Student: What surface does the binder cover on this nuclease-related domain-containing protein from Mammaliicoccus sciuri?

Target: MFSHNLEFVSSNAVQIDFLIIHNSQISILEVKHYYGDFEIYDNYIKSSYNKHYTSPFVQLYKAKNTLQSILQEINLNLPINHFLVFSNPTFTLRNHIPNRSQVLLCSEFYKFPHIRNQNKIVSRPTKTEKIYIIRGVHL

Starting minibinder: SLKKKLRNALKAFKKAVKKGGVDSPEAKKALKKAKSAFRKLLKKVKKSPKSKKARINFLKAWLLVRKAAKAADDDDIPLIDFNQ

The two are predicted to dock like this:
């Protein structure tokens, strides 16, 4: 298996690989398992062999918008962050990355829990934040 | 039904918080009922295929239970995993 989200749904479905619920925010992760050299743009991503793929940013924005609608229906006011995650360590982006703060490369994974652990940054005593990870959400 | 039991428990929690605060016996009892109803719903959903509508409603239910638990400073709520 190349990805635990390899099942394809209809074009009207929204798939969220990981939904992470923090104390004060929500994160959506879209995980891609490409390998080798790529260039990434707002509307597509292409390999060094000029094979074009659907823009992962478009998919990510659709997932955020759908989740935002769900939160509004239940009157839950939490900001939604979204990240495009490239999980293969042999993956390289060769160009300027649009929306760079929303892209996580395999070499950056060690930073992910550190960024979310606000208790280590705060000098005063705080309660340990419990993080909930929900996998394979199909909306 | 389990969905009705959950909805009623969440409504009771909201009323109890307004009347006596999140630490009141009534609010604690209602939150326990909401968590219990959700755990039963979780067991039922894990045994059968899920429609898109059912998955959305399940996520909404979990988010509402978490919202109530967070208001009561309670971090013991069931985890969910749609693929496992």
């Amino acid at each position: 298996m190349f990805s635990h989200n390899l099942e394809f749904v209809s074009s009207n479905a929204v798939q969220i690989d990981f939904l992470i619920i923090h104390n004060s925010q929500i994160s959506i992760l879209e995980v891609k398992h490409y390998y080798g050299d790529f260039e990434i743009y707002d509307n597509y991503i292409k390999s060094s062999y000029n094979k074009h793929y659907t823009s992962p940013f478009v998919q990510l924005y659709k997932a955020k918008n759908t989740l935002q609608s769900i939160l509004q229906e239940i009157n839950l006011n939490l900001p939604i962050n979204h990240f495009l995650v490239f999980s293969n360590p042999t993956f390289t982006l060769r160009n300027h990355i649009p929306n760079r703060s929303q892209v996580l490369l395999c070499s950056e994974f060690y930073k992910f829990p550190h960024i979310r652990n606000q208790n280590k940054i705060v000098s005063r005593p705080t309660k340990t934040e419990k993080i909930y990870i929900i996998r394979g959400v199909h909306l | 039904s389990l969905k009705k039991k959950l909805r009623n428990a969440l409504k009771a929690f909201k009323k109890a918080v307004k009347k006596g605060g999140v630490d009141s016996p009534e609010a604690k009892k209602a939150l326990k009922k909401a968590k219990s109803a959700f755990r039963k719903l979780l067991k039922k959903v894990k045994k059968s295929p899920k429609s898109k509508k059912a998955r959305i409603n399940f996520l909404k239910a979990w988010l509402l239970v978490r919202k109530a638990a967070k208001a009561a400073d309670d971090d013991d709520i069931p985890l969910i995993d749609f693929n496992q």

Tutor: A largely hydrophobic patch. The binder's third helix lies across target L19, I21, I70, I74, L76 and L139, while its tail follows the target strand around Y132 and I134. All structures and outcomes here are computed, and none comes from a binding experiment.

Student: The first trial changes the binder with L59V and D73S. What happens?

Tutor: The pair is expected to hurt badly, and no reliable pose emerges. Helix residue L59 originally meets target L19 and L139, while loop residue D73 has no steady partner. Shorter, branched valine may fill that space poorly, but neither change is tested alone.

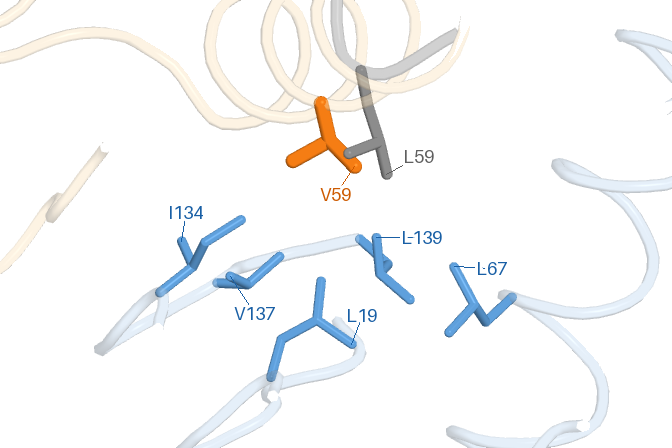
L59V near target L19 and L139, with the old side chain gray, the new one orange and target residues blue. In every panel, a dashed line is a polar contact in that particular model; the text counts only contacts that most of the models share.

Student: What about K60R with D73F?

Tutor: That variant is predicted to bind worse. In the helix, K60 lies against target I70 and I74 and forms a salt bridge with E73. R60 keeps the charge but meets target Y132 in a different pose, and F73 finds no lasting contact.

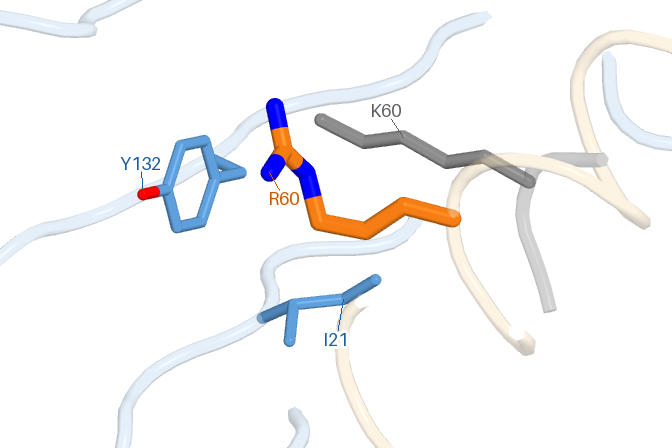
K60R with target I21 and Y132, the old binder overlaid on the new pose.

Student: And L63Y with I80M?

Tutor: The modelled interface deteriorates sharply, leaving the binder's placement uncertain. Helix residue L63 normally rests against target I74 and L76, and tail residue I80 against I134. Either hydrophobic fit could be disturbed.

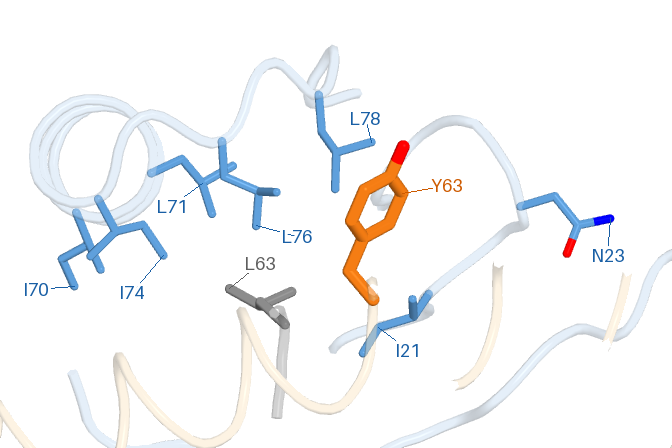
L63Y among target L71, I74 and L76.

Student: Suppose R66P accompanies D73S.

Tutor: This is predicted to weaken binding greatly, with no dependable pose. R66 touches target I21 and hydrogen-bonds to the H22 backbone. Proline lacks the backbone NH that a helix needs, making it a likelier culprit than the loop change.

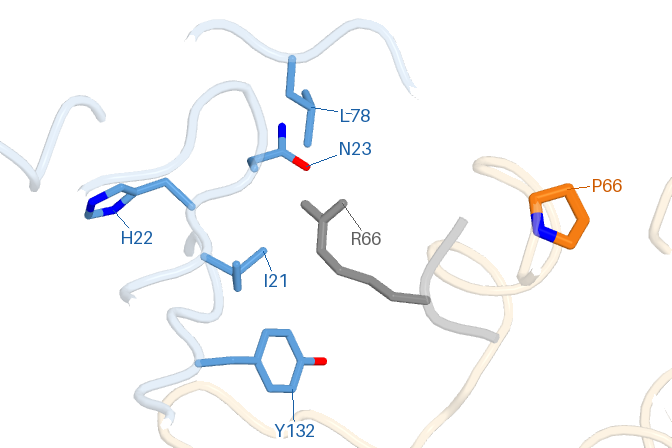
R66P near target I21 and H22, the variant overlaid on the earlier pose.

Student: How do F82M and N83M fare in the tail?

Tutor: They are expected to hurt. F82 covers target I134 and V137, whereas M82 reaches only I134. M83 settles against target R135, which N83 merely grazes, but binder W62 loses I134. Thinner hydrophobic coverage may be the cost.

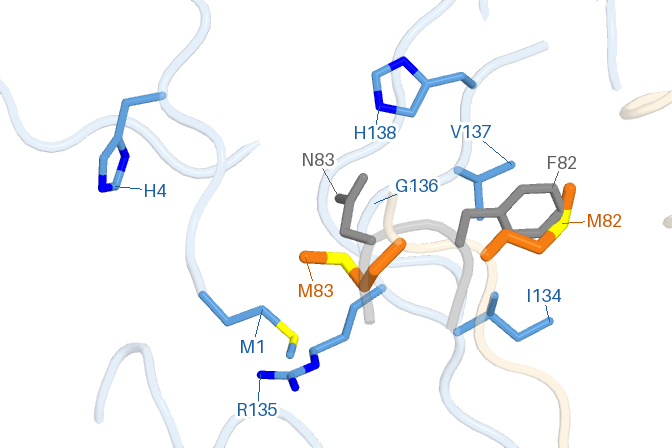
F82M and N83M beside target I134, R135 and V137.

Student: What if R66P is paired with K70L?

Tutor: Predicted binding is far worse, and the arrangement is unresolved. Proline again interrupts the helix, and leucine cannot reproduce the side-chain hydrogen bond from binder K70 to the target's N23 backbone. Their shares cannot be separated.

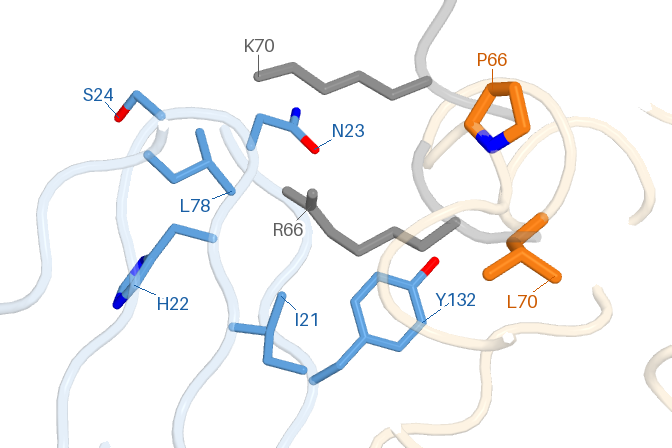
R66P and K70L near target I21, H22 and N23.

Student: What comes of K52W with L63Y?

Tutor: A large deterioration of the modelled interface, without a trustworthy pose. Helix residue K52 ordinarily touches target L139, and L63 meets I74 and L76. Both become bulky aromatics, so crowding is plausible at either site.

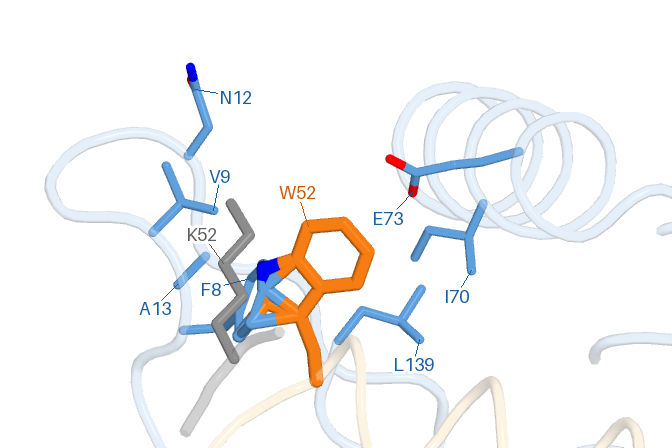
K52W near target I70, E73 and L139.

Student: And I77L with L79N?

Tutor: The modelled interface improves, making this the current lead. Both original tail residues lean on target Y132. L77 keeps that contact and adds a backbone hydrogen bond, while N79 turns to target I133 and bonds to its backbone. Binder D75 and D76 also gain hydrogen bonds to Y132, although R66 loses I21. The tail seems better matched to the strand's exposed polar groups.

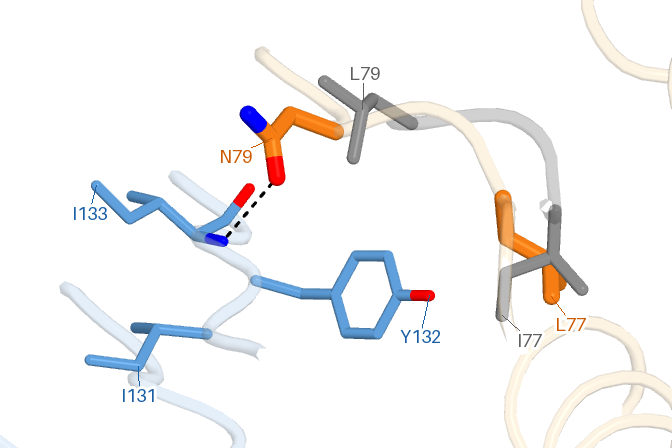
I77L and L79N alongside target Y132 and I133.

Student: Building on that, what do R55S and N79W do?

Tutor: They are predicted to weaken binding substantially. In the helix, S55 still touches target H138, as R55 does. W79 reaches target V122 and I133 but gives up asparagine's hydrogen bond, and binder D75 loses its hold on Y132. Extra bulk apparently does not compensate.

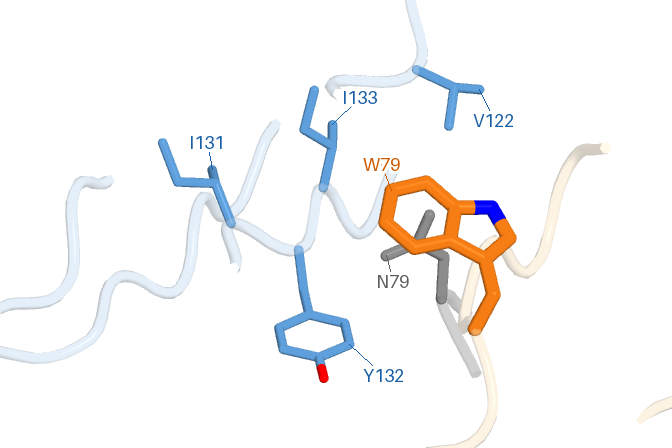
N79W near target V122 and I133, the old binder overlaid on the new pose.

Student: What about N79A alone?

Tutor: It is predicted to bind worse than the current lead. Alanine only brushes target I133 and has no side-chain hydrogen bond to offer. The backbone bonds from binder D76 to Y132 and binder I80 to I133 also disappear, suggesting that asparagine helps align the tail.

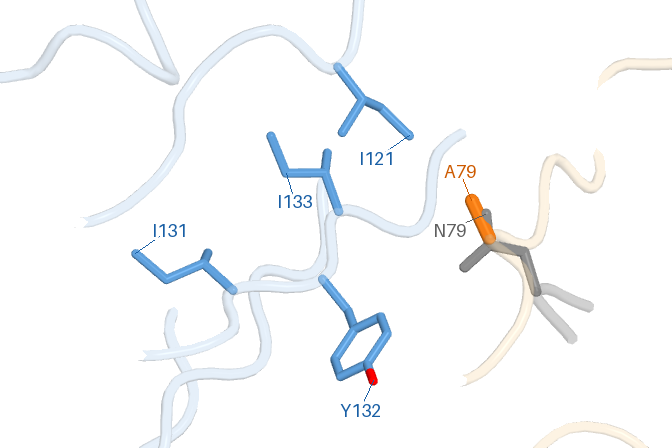
N79A beside target Y132 and I133.

Student: And R55L by itself?

Tutor: That is expected to hurt considerably. R55 lies against target H138, whereas L55 meets L19 in another pose. A hydrophobic residue here may favor a competing arrangement.

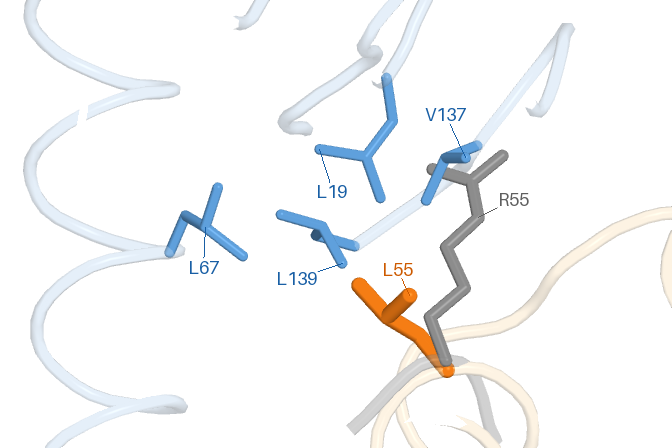
R55L near target L19 and L139, the old binder overlaid on the new pose.

Student: How does L77Y do?

Tutor: The modelled interface deteriorates markedly. Tyrosine still touches and hydrogen-bonds to target Y132, but leucine's backbone bond is gone and the pose shifts. Binder W62 loses I134, K70 its bond to N23, and D75 its backbone bond to Y132. The ring may be too large to keep the tail aligned.

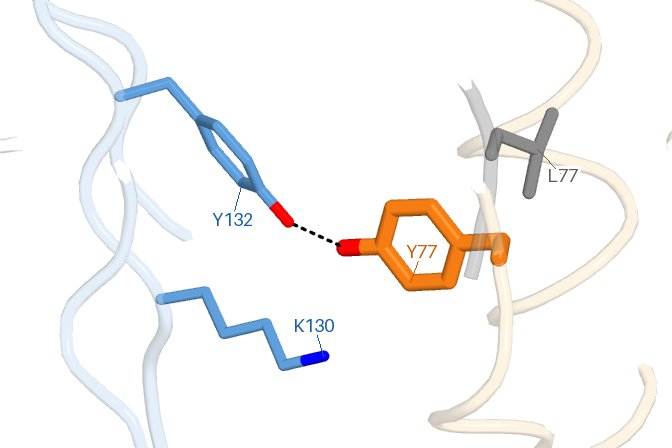
L77Y beside target K130 and Y132.

Student: What does L63Y do unaccompanied?

Tutor: It is predicted to weaken binding severely, leaving no credible pose. The space by target I74 and L76 probably suits compact leucine better than a large ring with a hydroxyl. That could also account for the earlier pairs containing L63Y.

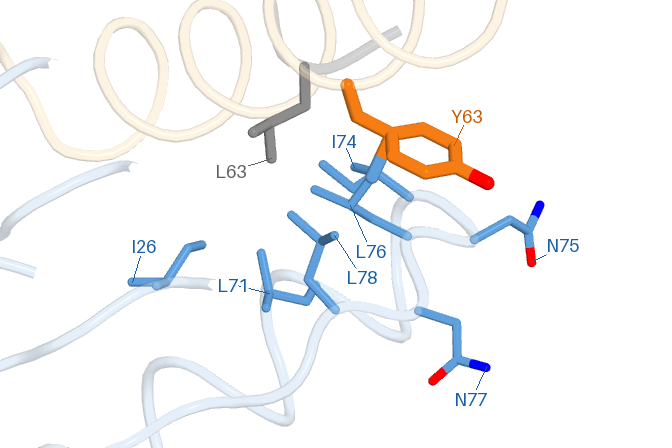
L63Y near target L71, I74 and L76.

Student: And L63H with I80M?

Tutor: Far worse binding is predicted, again without a settled placement. Histidine brings a polar ring to leucine's hydrophobic site. In the current lead, I80 touches target I134 and pairs its backbone with I133 and R135, but methionine's own effect there remains unknown.

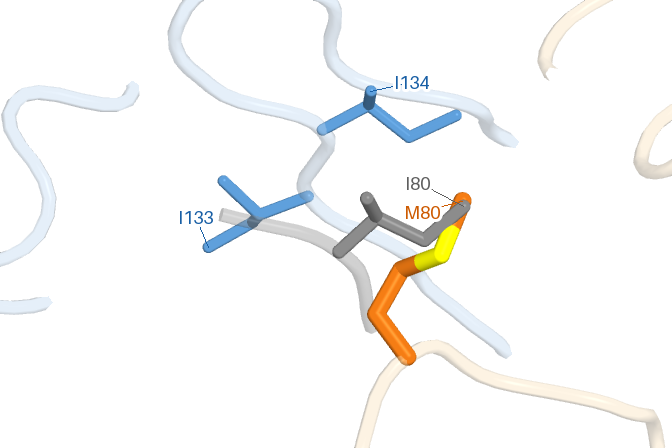
I80M by target I133 and I134, the variant overlaid on the earlier pose.

Student: What follows from P78Y with D81K?

Tutor: These tail changes are expected to hurt greatly. P78 only skims target Y132, while D81 lies against R135. Neither replacement holds a contact, the pose moves, and binder D75 releases Y132. Lysine may be repelled by R135, and losing proline may loosen the tail.

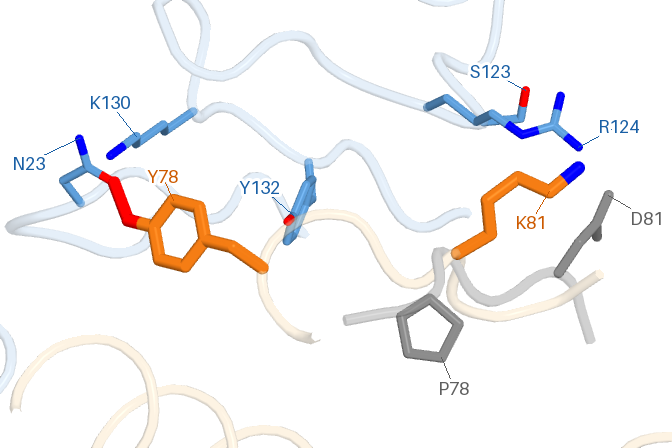
P78Y and D81K with target K130 and Y132, the old binder overlaid on the new pose.

Student: How about R66F?

Tutor: It is predicted to strengthen binding and becomes the current lead. Arginine's bond to the target's H22 backbone gives way to a ring nestled among target I21, L76, L78 and Y132. Binder L63 trades L76 for L71, and R55 and K67 gain bonds to the H138 and I74 backbones. Filling this hydrophobic hollow seems to outweigh the lost hydrogen bonds, including those from binder K70 to N23 and D75's side chain to Y132.

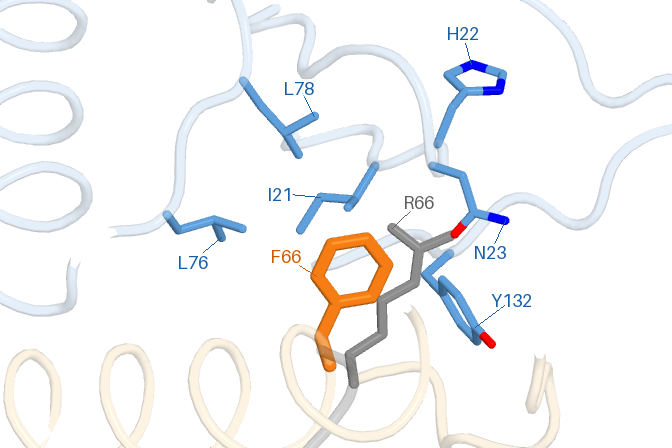
R66F among target I21, L76, L78 and Y132.

Student: From there, what about K67D with F82M?

Tutor: Predicted binding is about the same, so the current lead stays. In the helix, D67 keeps contact with target L76 but loses lysine's bonds to the I74 and N75 backbones. M82 retains target I134, V137 and the backbone bond with R135. Binder K70 regains its N23 bond and L63 regains L76, which F66 loses, so the shifts may offset one another.

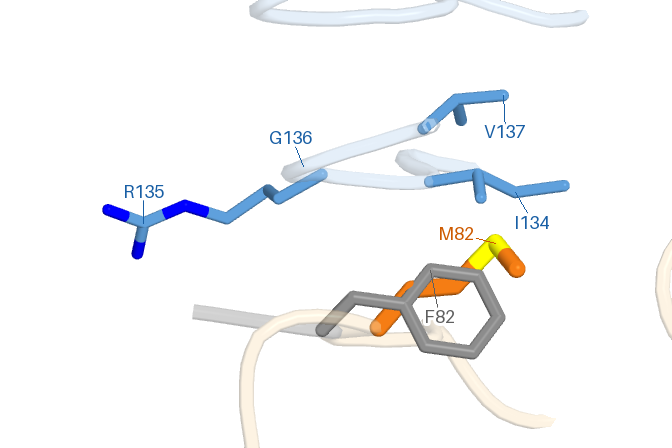
F82M beside target I134, R135 and V137.

Student: Which design is best overall?

Tutor: The one carrying I77L, L79N and R66F, which is predicted to bind far better than the start, with a confidently modelled interface.

Final design: SLKKKLRNALKAFKKAVKKGGVDSPEAKKALKKAKSAFRKLLKKVKKSPKSKKARINFLKAWLLVFKAAKAADDDDLPNIDFNQ

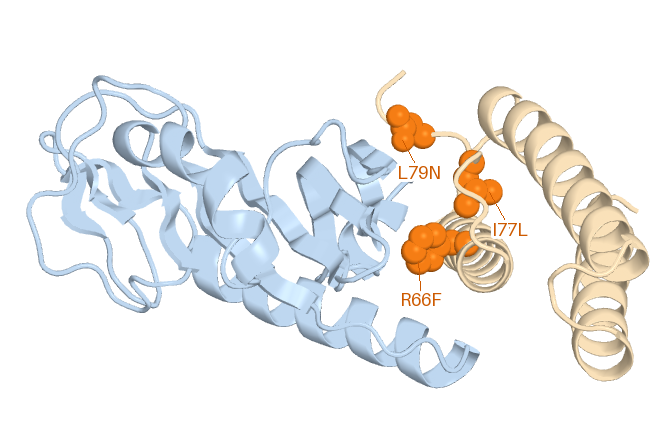
The final complex, with the target pale blue, the binder pale orange and the changed side chains as orange spheres.

Student: So what does this target want from a binder?

Tutor: The predictions favor a hydrophobic helix face and a tail hydrogen-bonded along the target's strand. On the helix, that means F66 in the hollow by target I21 and L78, compact L63 against L71 and I74, and W62 over Y132 and I134. Positive residues flank them, with R55 at target H138 and K60 at E73.

In the tail, they favor L77 against target Y132, N79 bonding to the I133 backbone, acidic D81 by R135, and hydrophobic residues at 80 and 82 over I134. Positions 67 and 82 appear to allow some variation, at least together.

They disfavor tyrosine at binder positions 63 and 77, leucine at 55 and alanine at 79. Proline at 66 and histidine at 63 also look best avoided, though that evidence comes only from paired changes.